# Fitting a minibinder to a YybH family protein

The binder covers a largely nonpolar helix face and an adjoining loop on its target, a YybH family protein from Cytophagales. All structures and binding effects here are predicted, not measured.

Target sequence: MKKNQLLFLLSLLAGACSSNNTTPVNNQLATPVGVEEAIATSNRMYWQAFTTGDSTLFTERYAADACIMPADASALCGPDAAPAFFRVAYRQMGIRGGHFTTQGVWGSGDYATEQGLFELRNAHQTILGRGKYLVLWKKTAAGWKMFRDSFSPDHPAPPATEPAR

Starting binder, 78 residues: MSEEERERRIEELFDEIIDYLIEEEGFSKEQLRNLTFSGAIVAIYQFSKRLGSRFKVSDEEEEELFDRFLRRLRERVR

Predicted structure:
């Protein structure tokens, strides 16, 4: 009986120490299955795209019918939106790194909303901007994809015509 | 089509995109001289969409044409 209890306790410790996602505790949020892992994967692909200059890693994160909704401009929809965003962000703004902070995820079925903060940096670790986003995620046949991507900086961004540092 | 005709049509396309940015998007010349991040995304989106609908271009050629487009944009909004 004692050796069965020891094996049982070891199984519980292994289960309790095991994380099934990047968030150790998520008991305040009801989220659809797999969306938190998709967010983590998307964030990794985001930064890998900017480290390598590979626009495909960036654009694969979006649904084919997604819209990107920046501040101070019309929404951009469809497959040409994400490539346009990446070209400006990489070539003109000189984004090479940064950080996303997910503040919350809500949703059910095939849709989820993610609220978060962004910080963008160049190759010299200079902060290029900070802001917030609200992203509507859609579960597609190819997995969870960004469907509506709305974001704005906390302060005006530098002009895009300046060379990257 | 001849190289001269192709170049003429490309220059016409640049002016068509710039006219769209002013007339349909409502950017002022000052805003186009000092494009925000968002304005630049709209400009590239319109450029890539319209160029790709009318011309077969390589990725390298598209980058060269985009630099030419930006030069034309700066000239028009000086």
């Amino acid at each position: 009986m004692k050796k069965n209890q020891l094996l049982f306790l070891l199984s519980l410790l292994a289960g309790a120490c095991s994380s099934n996602n990047t968030t150790p505790v998520n008991n305040q949020l009801a989220t659809p299955v797999g969306v938190e892992e998709a967010i983590a994967t998307s964030n990794r692909m985001y930064w890998q795209a900017f480290t390598t200059g590979d626009s495909t890693l960036f654009t694969e994160r979006y649904a084919a019918d997604a819209c990107i909704m920046p501040a101070d401009a019309s929404a951009l929809c469809g497959p040409d939106a994400a490539p346009a965003f990446f070209r400006v962000a990489y070539r003109q703004m000189g984004i090479r790194g940064g950080h996303f902070t997910t503040q919350g995820v809500w949703g059910s079925g095939d849709y989820a909303t993610e609220q978060g903060l962004f910080e963008l940096r160049n190759a010299h670790q200079t902060i290029l901007g900070r802001g917030k986003y609200l992203v509507l995620w859609k579960k597609t046949a190819a997995g969870w994809k960004m469907f509506r991507d709305s974001f704005s900086p906390d302060h005006p961004a530098p002009p895009a015509t300046e060379p990257a540092r | 089509m001849s190289e001269e005709e192709r170049e003429r049509r490309i220059e016409e396309l640049f002016d068509e995109i710039i006219d769209y940015l002013i007339e349909e998007e409502g950017f002022s010349k000052e805003q186009l001289r000092n494009l925000t991040f968002s304005g630049a995304i709209v400009a590239i989106y319109q450029f890539s969409k319209r160029l790709g609908s009318r011309f077969k271009v390589s990725d390298e050629e598209e980058e060269e044409l985009f630099d030419r487009f930006l030069r034309r944009l700066r000239e028009r909004v000086r």

Replacements are always in the binder, and each variant is made from, and compared with, the best design so far.

## 1. Position 45

Q: Tyr45, on the binder's third helix, rests against target Leu76, Asp80 and Ala81 and hydrogen-bonds to Cys77's backbone. In which direction does lysine in place of Tyr45 push binding?

A: Sharply downward, by prediction, with no reliable placement on the target. A flexible, charged chain probably cannot replace the ring's broad packing surface.

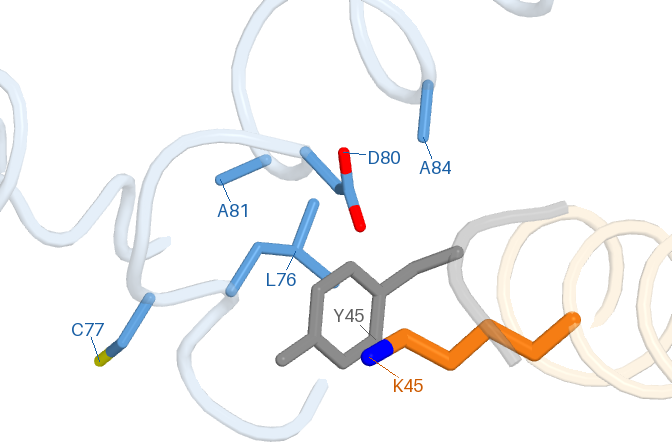
Lysine in place of Tyr45 near Leu76, Asp80 and Ala81, with the old side chain gray, the new orange and target residues blue. Each close-up shows one of several predicted models, with close polar atoms joined by dashes; the text counts only contacts that most of the models share.

## 2. Positions 41 and 42

Q: On the same helix, Ile41 nestles among target Leu76, Ala84, Phe85 and Val88, while Val42 grazes Ala73, Ser74 and Leu76. With histidine in place of Ile41 and aspartate in place of Val42, is binding stronger or weaker?

A: Much weaker, the prediction says, and the docking becomes uncertain. Polar groups likely suit this oily patch poorly, though either replacement could be responsible.

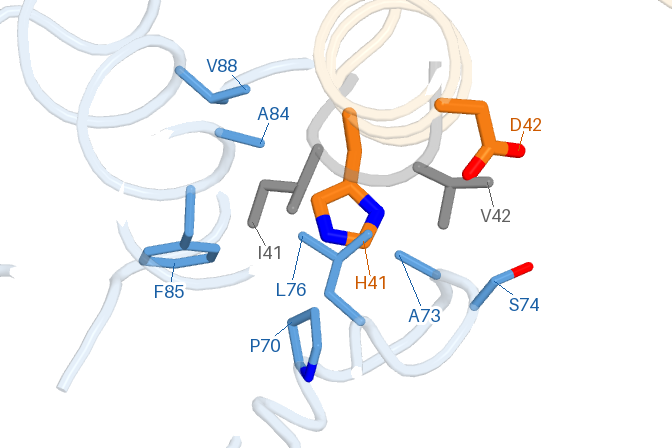
Histidine 41 and aspartate 42 near target Leu76, Phe85 and Val88.

## 3. Position 59

Q: Asp59, on the fourth helix, has no lasting target contact. How does glutamate in place of Asp59 affect the bound state?

A: Its modelled stability is essentially unaltered. Glutamate keeps the charge and likewise makes no lasting contact.

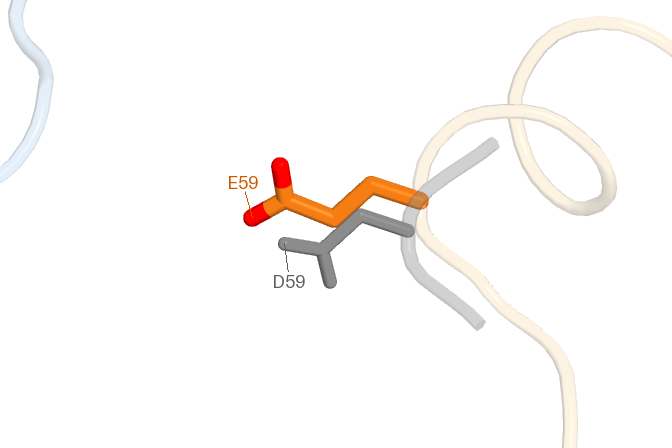
Glutamate in place of Asp59, with no target residue close enough to draw.

## 4. Position 41

Q: Ile41 meets target Leu76, Ala84, Phe85 and Val88. If the design acquires valine in place of Ile41, where does binding move?

A: Probably nowhere; the prediction stays flat. Valine loses Ala84 but keeps the others, so a smaller branched hydrocarbon seems sufficient.

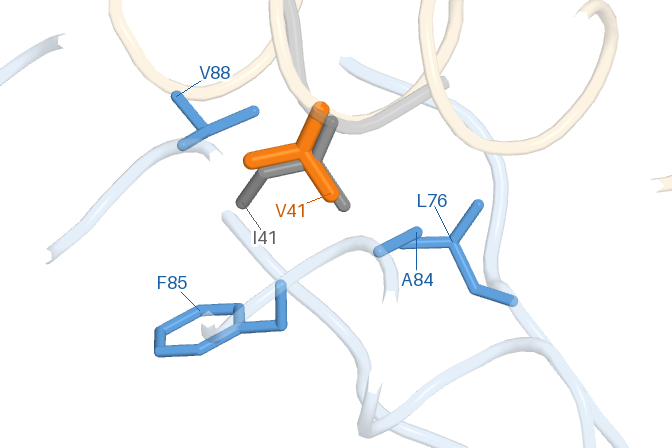
Valine in place of Ile41 beside target Leu76, Ala84, Phe85 and Val88.

## 5. Position 37

Q: Phe37, on the third helix, lies against target Phe85, Val88, Ala89 and Met93. Could leucine in place of Phe37 cost the binder some grip?

A: Yes, the predicted grip loosens, and no dependable binding arrangement emerges. Leucine is also nonpolar, so the ring's size and shape probably matter.

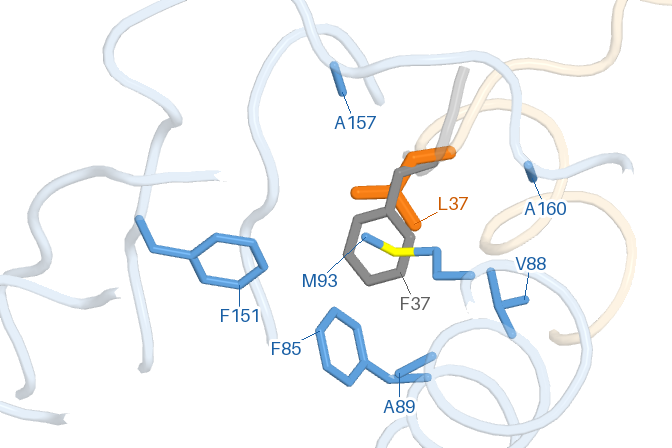
Leucine in place of Phe37 near target Phe85, Val88 and Met93.

## 6. Position 63

Q: Glu63, on the fourth helix, brushes target Arg91. Is aspartate in place of Glu63 likely to gain or lose affinity?

A: Likely neither; computed affinity holds. Aspartate forms salt bridges with target Arg87 and Arg91, and binder Glu62 adds a backbone hydrogen bond with Arg87. These contacts bring no evident benefit, and the variant is set aside.

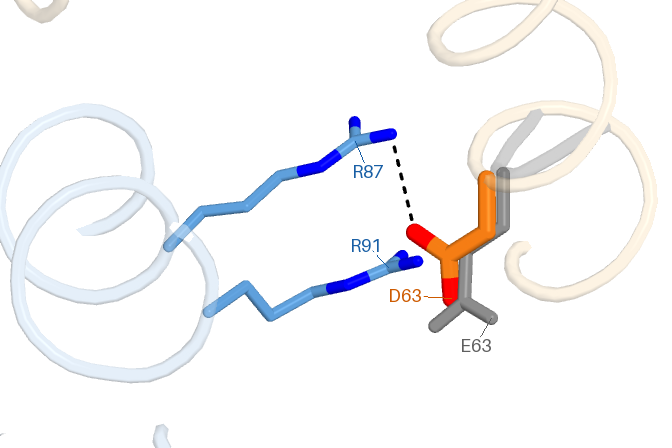
Aspartate in place of Glu63 beside target Arg87 and Arg91.

## 7. Position 25

Q: Glu25, on the first helix, hydrogen-bonds to target Ser74. Which way does aspartate in place of Glu25 push binding?

A: Predicted binding stays put. The shorter acid keeps the bond, suggesting some freedom in length.

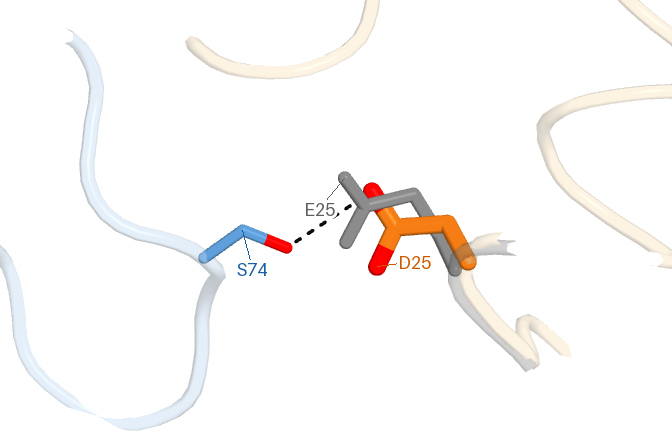
Aspartate in place of Glu25 beside target Ser74.

## 8. Positions 25 and 27

Q: Glu25 bonds to target Ser74, and Phe27, in a binder loop, skims target Asp72. With methionine in place of both Glu25 and Phe27, is binding stronger or weaker?

A: Weaker in the model, which cannot place the binder confidently. Methionine is a poor hydrogen-bond partner for serine, but losing the ring may also contribute.

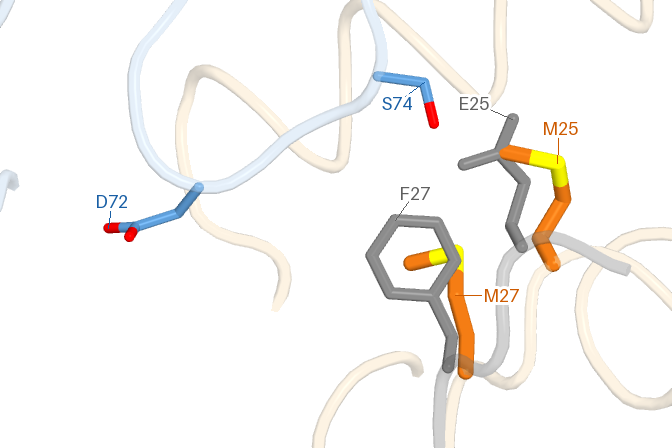
Methionines 25 and 27 near target Asp72 and Ser74.

## 9. Positions 45 and 48

Q: Tyr45 packs beside the target loop and bonds to Cys77; Ser48, a turn along, has no regular partner. What do phenylalanine in place of Tyr45 and asparagine in place of Ser48 do to the bound state?

A: It is predicted to be about as stable. Phenylalanine still covers target Leu76, Asp80 and Ala81 without the hydrogen bond, and asparagine only grazes Arg87. The ring appears more important than its hydroxyl.

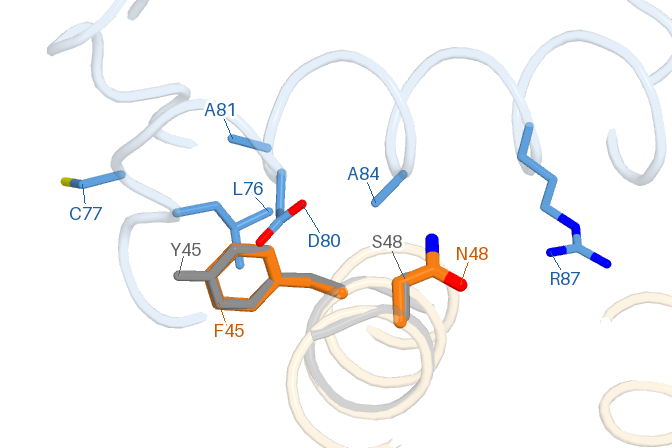
Phenylalanine 45 and asparagine 48 near target Leu76, Asp80, Ala81 and Arg87.

## 10. Position 25

Q: Suppose the design acquires histidine in place of Glu25, the partner of target Ser74. Where does binding move?

A: Downward, by prediction. Histidine hardly reaches Ser74, and packing is lost between binder Ser38 and target Pro70, and between binder Ile41 and target Ala84. An acid seems better suited to holding this edge.

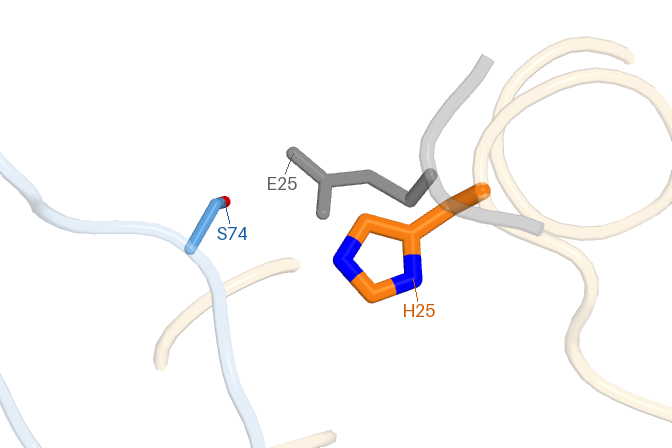
Histidine in place of Glu25 near target Ser74.

## 11. Positions 35 and 41

Q: Leu35, in a binder loop, shares a backbone hydrogen bond with target Ala160; Ile41 occupies the nonpolar patch. Could arginine in place of Leu35, with valine in place of Ile41, cost some grip?

A: No, the predicted grip tightens greatly, making this the best design so far. Arginine hydrogen-bonds to target Gln92 and leans on Pro163, while valine retains Leu76, Phe85 and Val88. Binder Ser38 trades target Pro70 for a bond to Asp72's backbone, and binder Lys49 meets target Asp80. Since valine alone changed little, arginine's long, hydrogen-bonding side chain probably drives the gain.

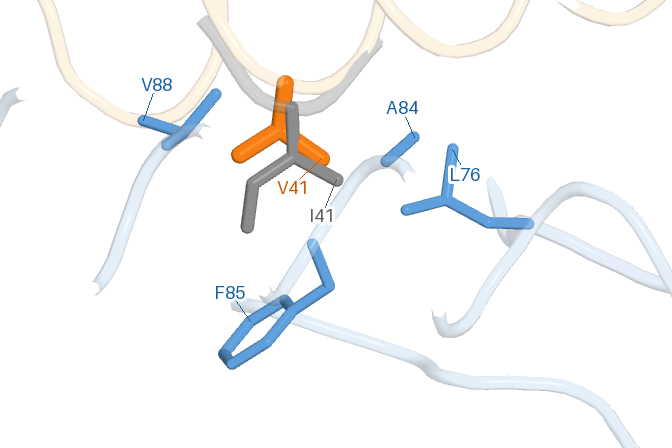
Valine in place of Ile41 among target Leu76, Phe85 and Val88.

## 12. Positions 45 and 70

Q: Tyr45 covers target Leu76, Asp80 and Ala81; binder Leu70, on the fourth helix, has no persistent target contact. Do leucine in place of Tyr45 and isoleucine in place of Leu70 gain or lose affinity?

A: They are expected to lose a great deal, and the binder's placement becomes unreliable. The missing ring is the likelier cause, though position 70 could affect the fold.

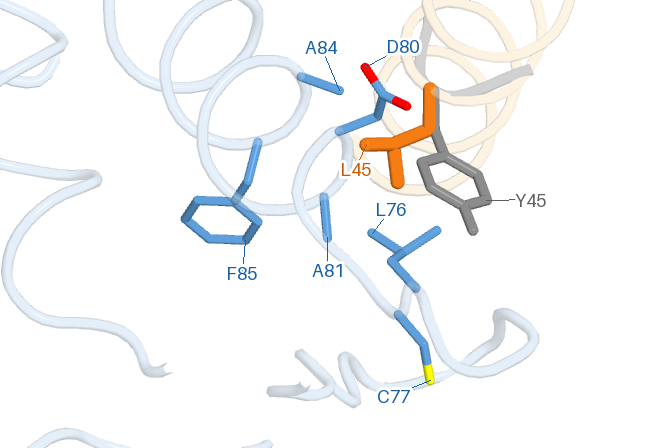
Leucine in place of Tyr45, overlaid on the earlier design's pose, near target Leu76, Asp80 and Ala81.

## 13. Positions 41 and 62

Q: Val41 contacts target Leu76, Phe85 and Val88, and Glu62, on the fourth helix, now pairs with target Arg87. Which way do alanine in place of Val41 and methionine in place of Glu62 push binding?

A: Downward, in the model. Alanine makes only glancing contacts, and methionine cannot form the salt bridge. Binder Ser38 and Asp67 also lose their links to target Asp72 and Arg165, respectively. Reduced packing and lost charge pairing may both count.

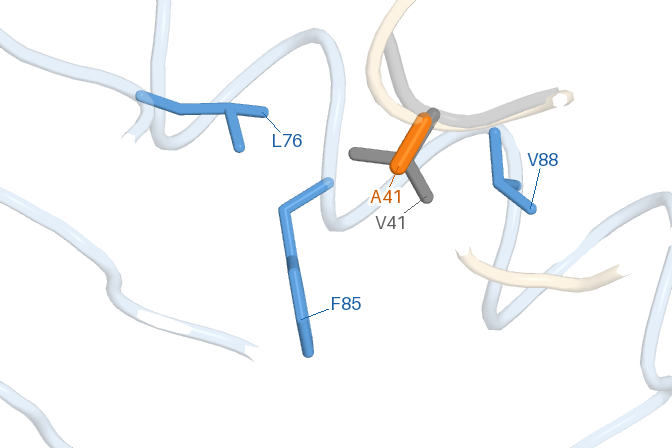
Alanine in place of Val41 near target Leu76, Phe85 and Val88.

## 14. Position 40

Q: Ala40, on the third helix, touches target Val88. With leucine in place of Ala40, is binding stronger or weaker?

A: Stronger, by prediction, and this becomes the best design so far. Leucine packs against target Gln92, while binder Phe66 gains contact with target Arg91. The larger side chain plausibly fills spare room along the helix.

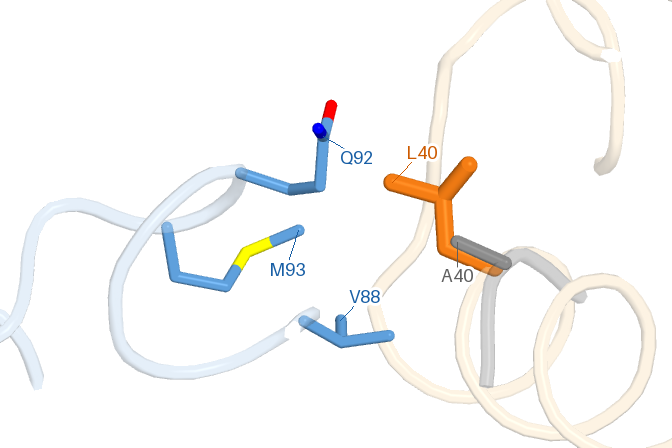
Leucine in place of Ala40 near target Val88, Gln92 and Met93.

## 15. Positions 59 and 63

Q: Asp59 stays clear of the target, while Glu63 now forms salt bridges with target Arg87 and Arg91. How do glutamate in place of Asp59 and asparagine in place of Glu63 affect the bound state?

A: It is strongly destabilised in the model. Neutral asparagine scarcely meets either arginine, and position 59 remains unengaged. Glutamate 59 was harmless earlier, which points to the lost charge at 63.

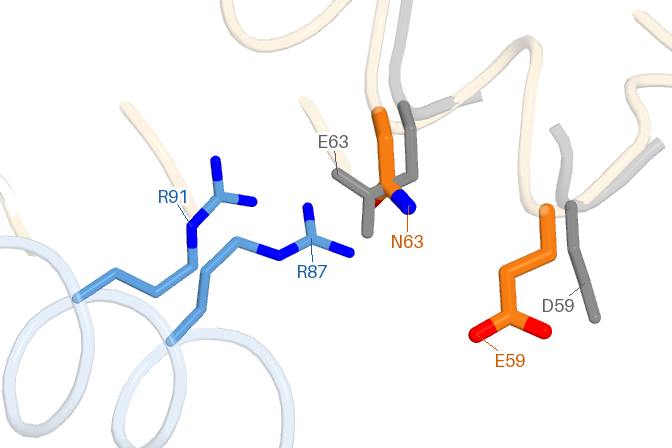
Glutamate 59 and asparagine 63, with target Arg87 and Arg91.

## 16. Positions 44 and 59

Q: Ile44, on the third helix, lies against target Ala84 and Val88; Asp59 has no stable partner. With arginine in place of Ile44 and glutamate in place of Asp59, where does binding move?

A: Probably nowhere; predicted binding is level. Arginine keeps both contacts and adds target Arg87, despite their like charges; glutamate just brushes Arg87. Binder Phe37, Leu40 and Glu63 gain packing, while binder Arg35 loses a bond to target Gln92 and binder Phe66 leaves both target arginines. Gains and losses may cancel, and neither replacement is kept.

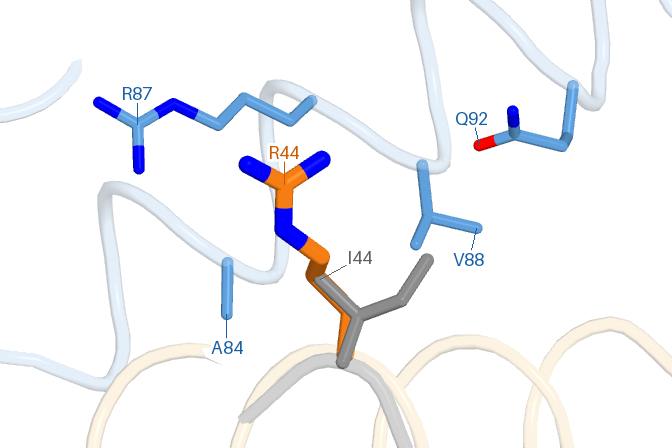
Arginine in place of Ile44 near target Ala84, Arg87 and Val88.

## 17. Positions 34 and 45

Q: Asn34, on the second helix, grazes target Ala160, and Tyr45 spans target Leu76, Asp80 and Ala81. Could arginine in place of Asn34, with glycine in place of Tyr45, cost some grip?

A: Yes, the modelled grip loosens severely. Arginine merely skims target Pro159, and glycine makes little contact. Binder Ser38, Lys49 and Phe66 lose contacts too, although Leu40 gains one. Removing the ring is the likely cause, and glycine may also weaken the helix.

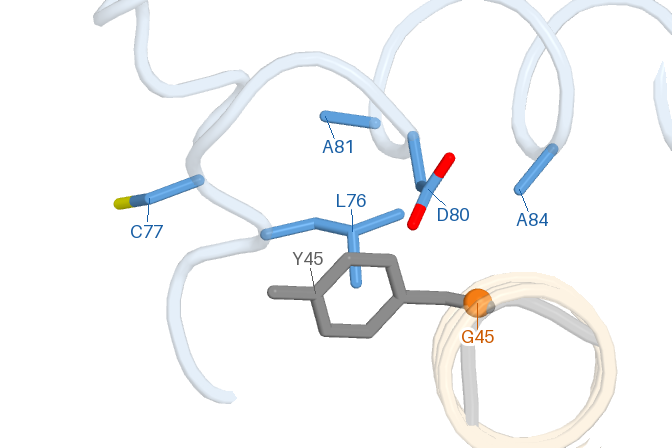
Glycine in place of Tyr45 near target Leu76, Asp80 and Ala81.

## 18. Positions 41 and 42

Q: Val41 meets target Leu76, Phe85 and Val88, and Val42 rests on target Ala73. Do alanine in place of Val41 and isoleucine in place of Val42 gain or lose affinity?

A: They are predicted to lose affinity. Isoleucine adds target Leu76 and binder Arg35 gains packing with target Pro163, but alanine has little hold on the patch. Both alanine 41 variants fare worse, suggesting it is too small.

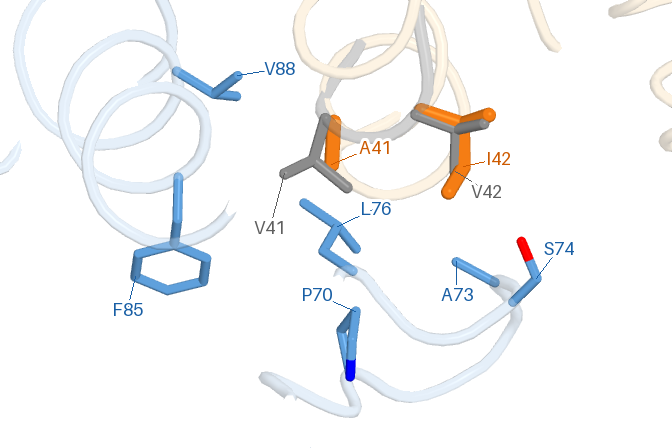
Alanine 41 and isoleucine 42 near target Ala73, Leu76, Phe85 and Val88.

## What this target wants

The overall best is variant 14, carrying Arg35, Leu40 and Val41. It has a confidently modelled interface and is predicted to bind far better than the start.

Final binder: MSEEERERRIEELFDEIIDYLIEEEGFSKEQLRNRTFSGLVVAIYQFSKRLGSRFKVSDEEEEELFDRFLRRLRERVR

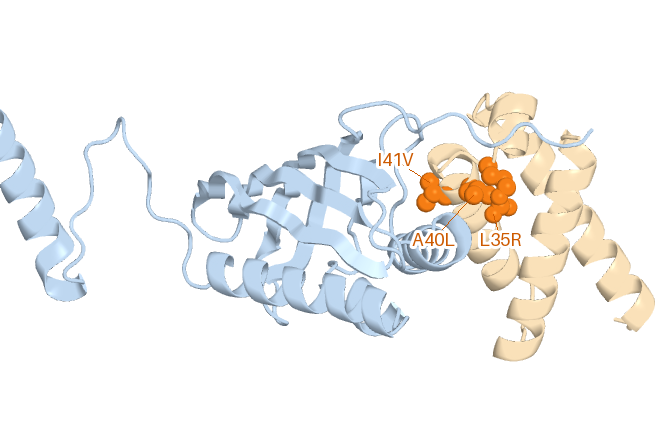
The final complex, with the target pale blue, the binder pale orange and side chains changed from the start as orange spheres.

The predictions favor a nonpolar centre on the binder's third helix: phenylalanine at 37 against target Phe85, Val88 and Met93, valine or isoleucine at 41, and an aromatic ring at 45 over target Leu76. Around it, they favor arginine at 35 and leucine at 40, both reaching target Gln92. They also favor acids at 25, facing target Ser74, and at 63 and perhaps 62, facing the target's arginines. They argue against losing either ring, shrinking 41 to alanine, putting polar groups at 41 and 42 together, or giving up those acids.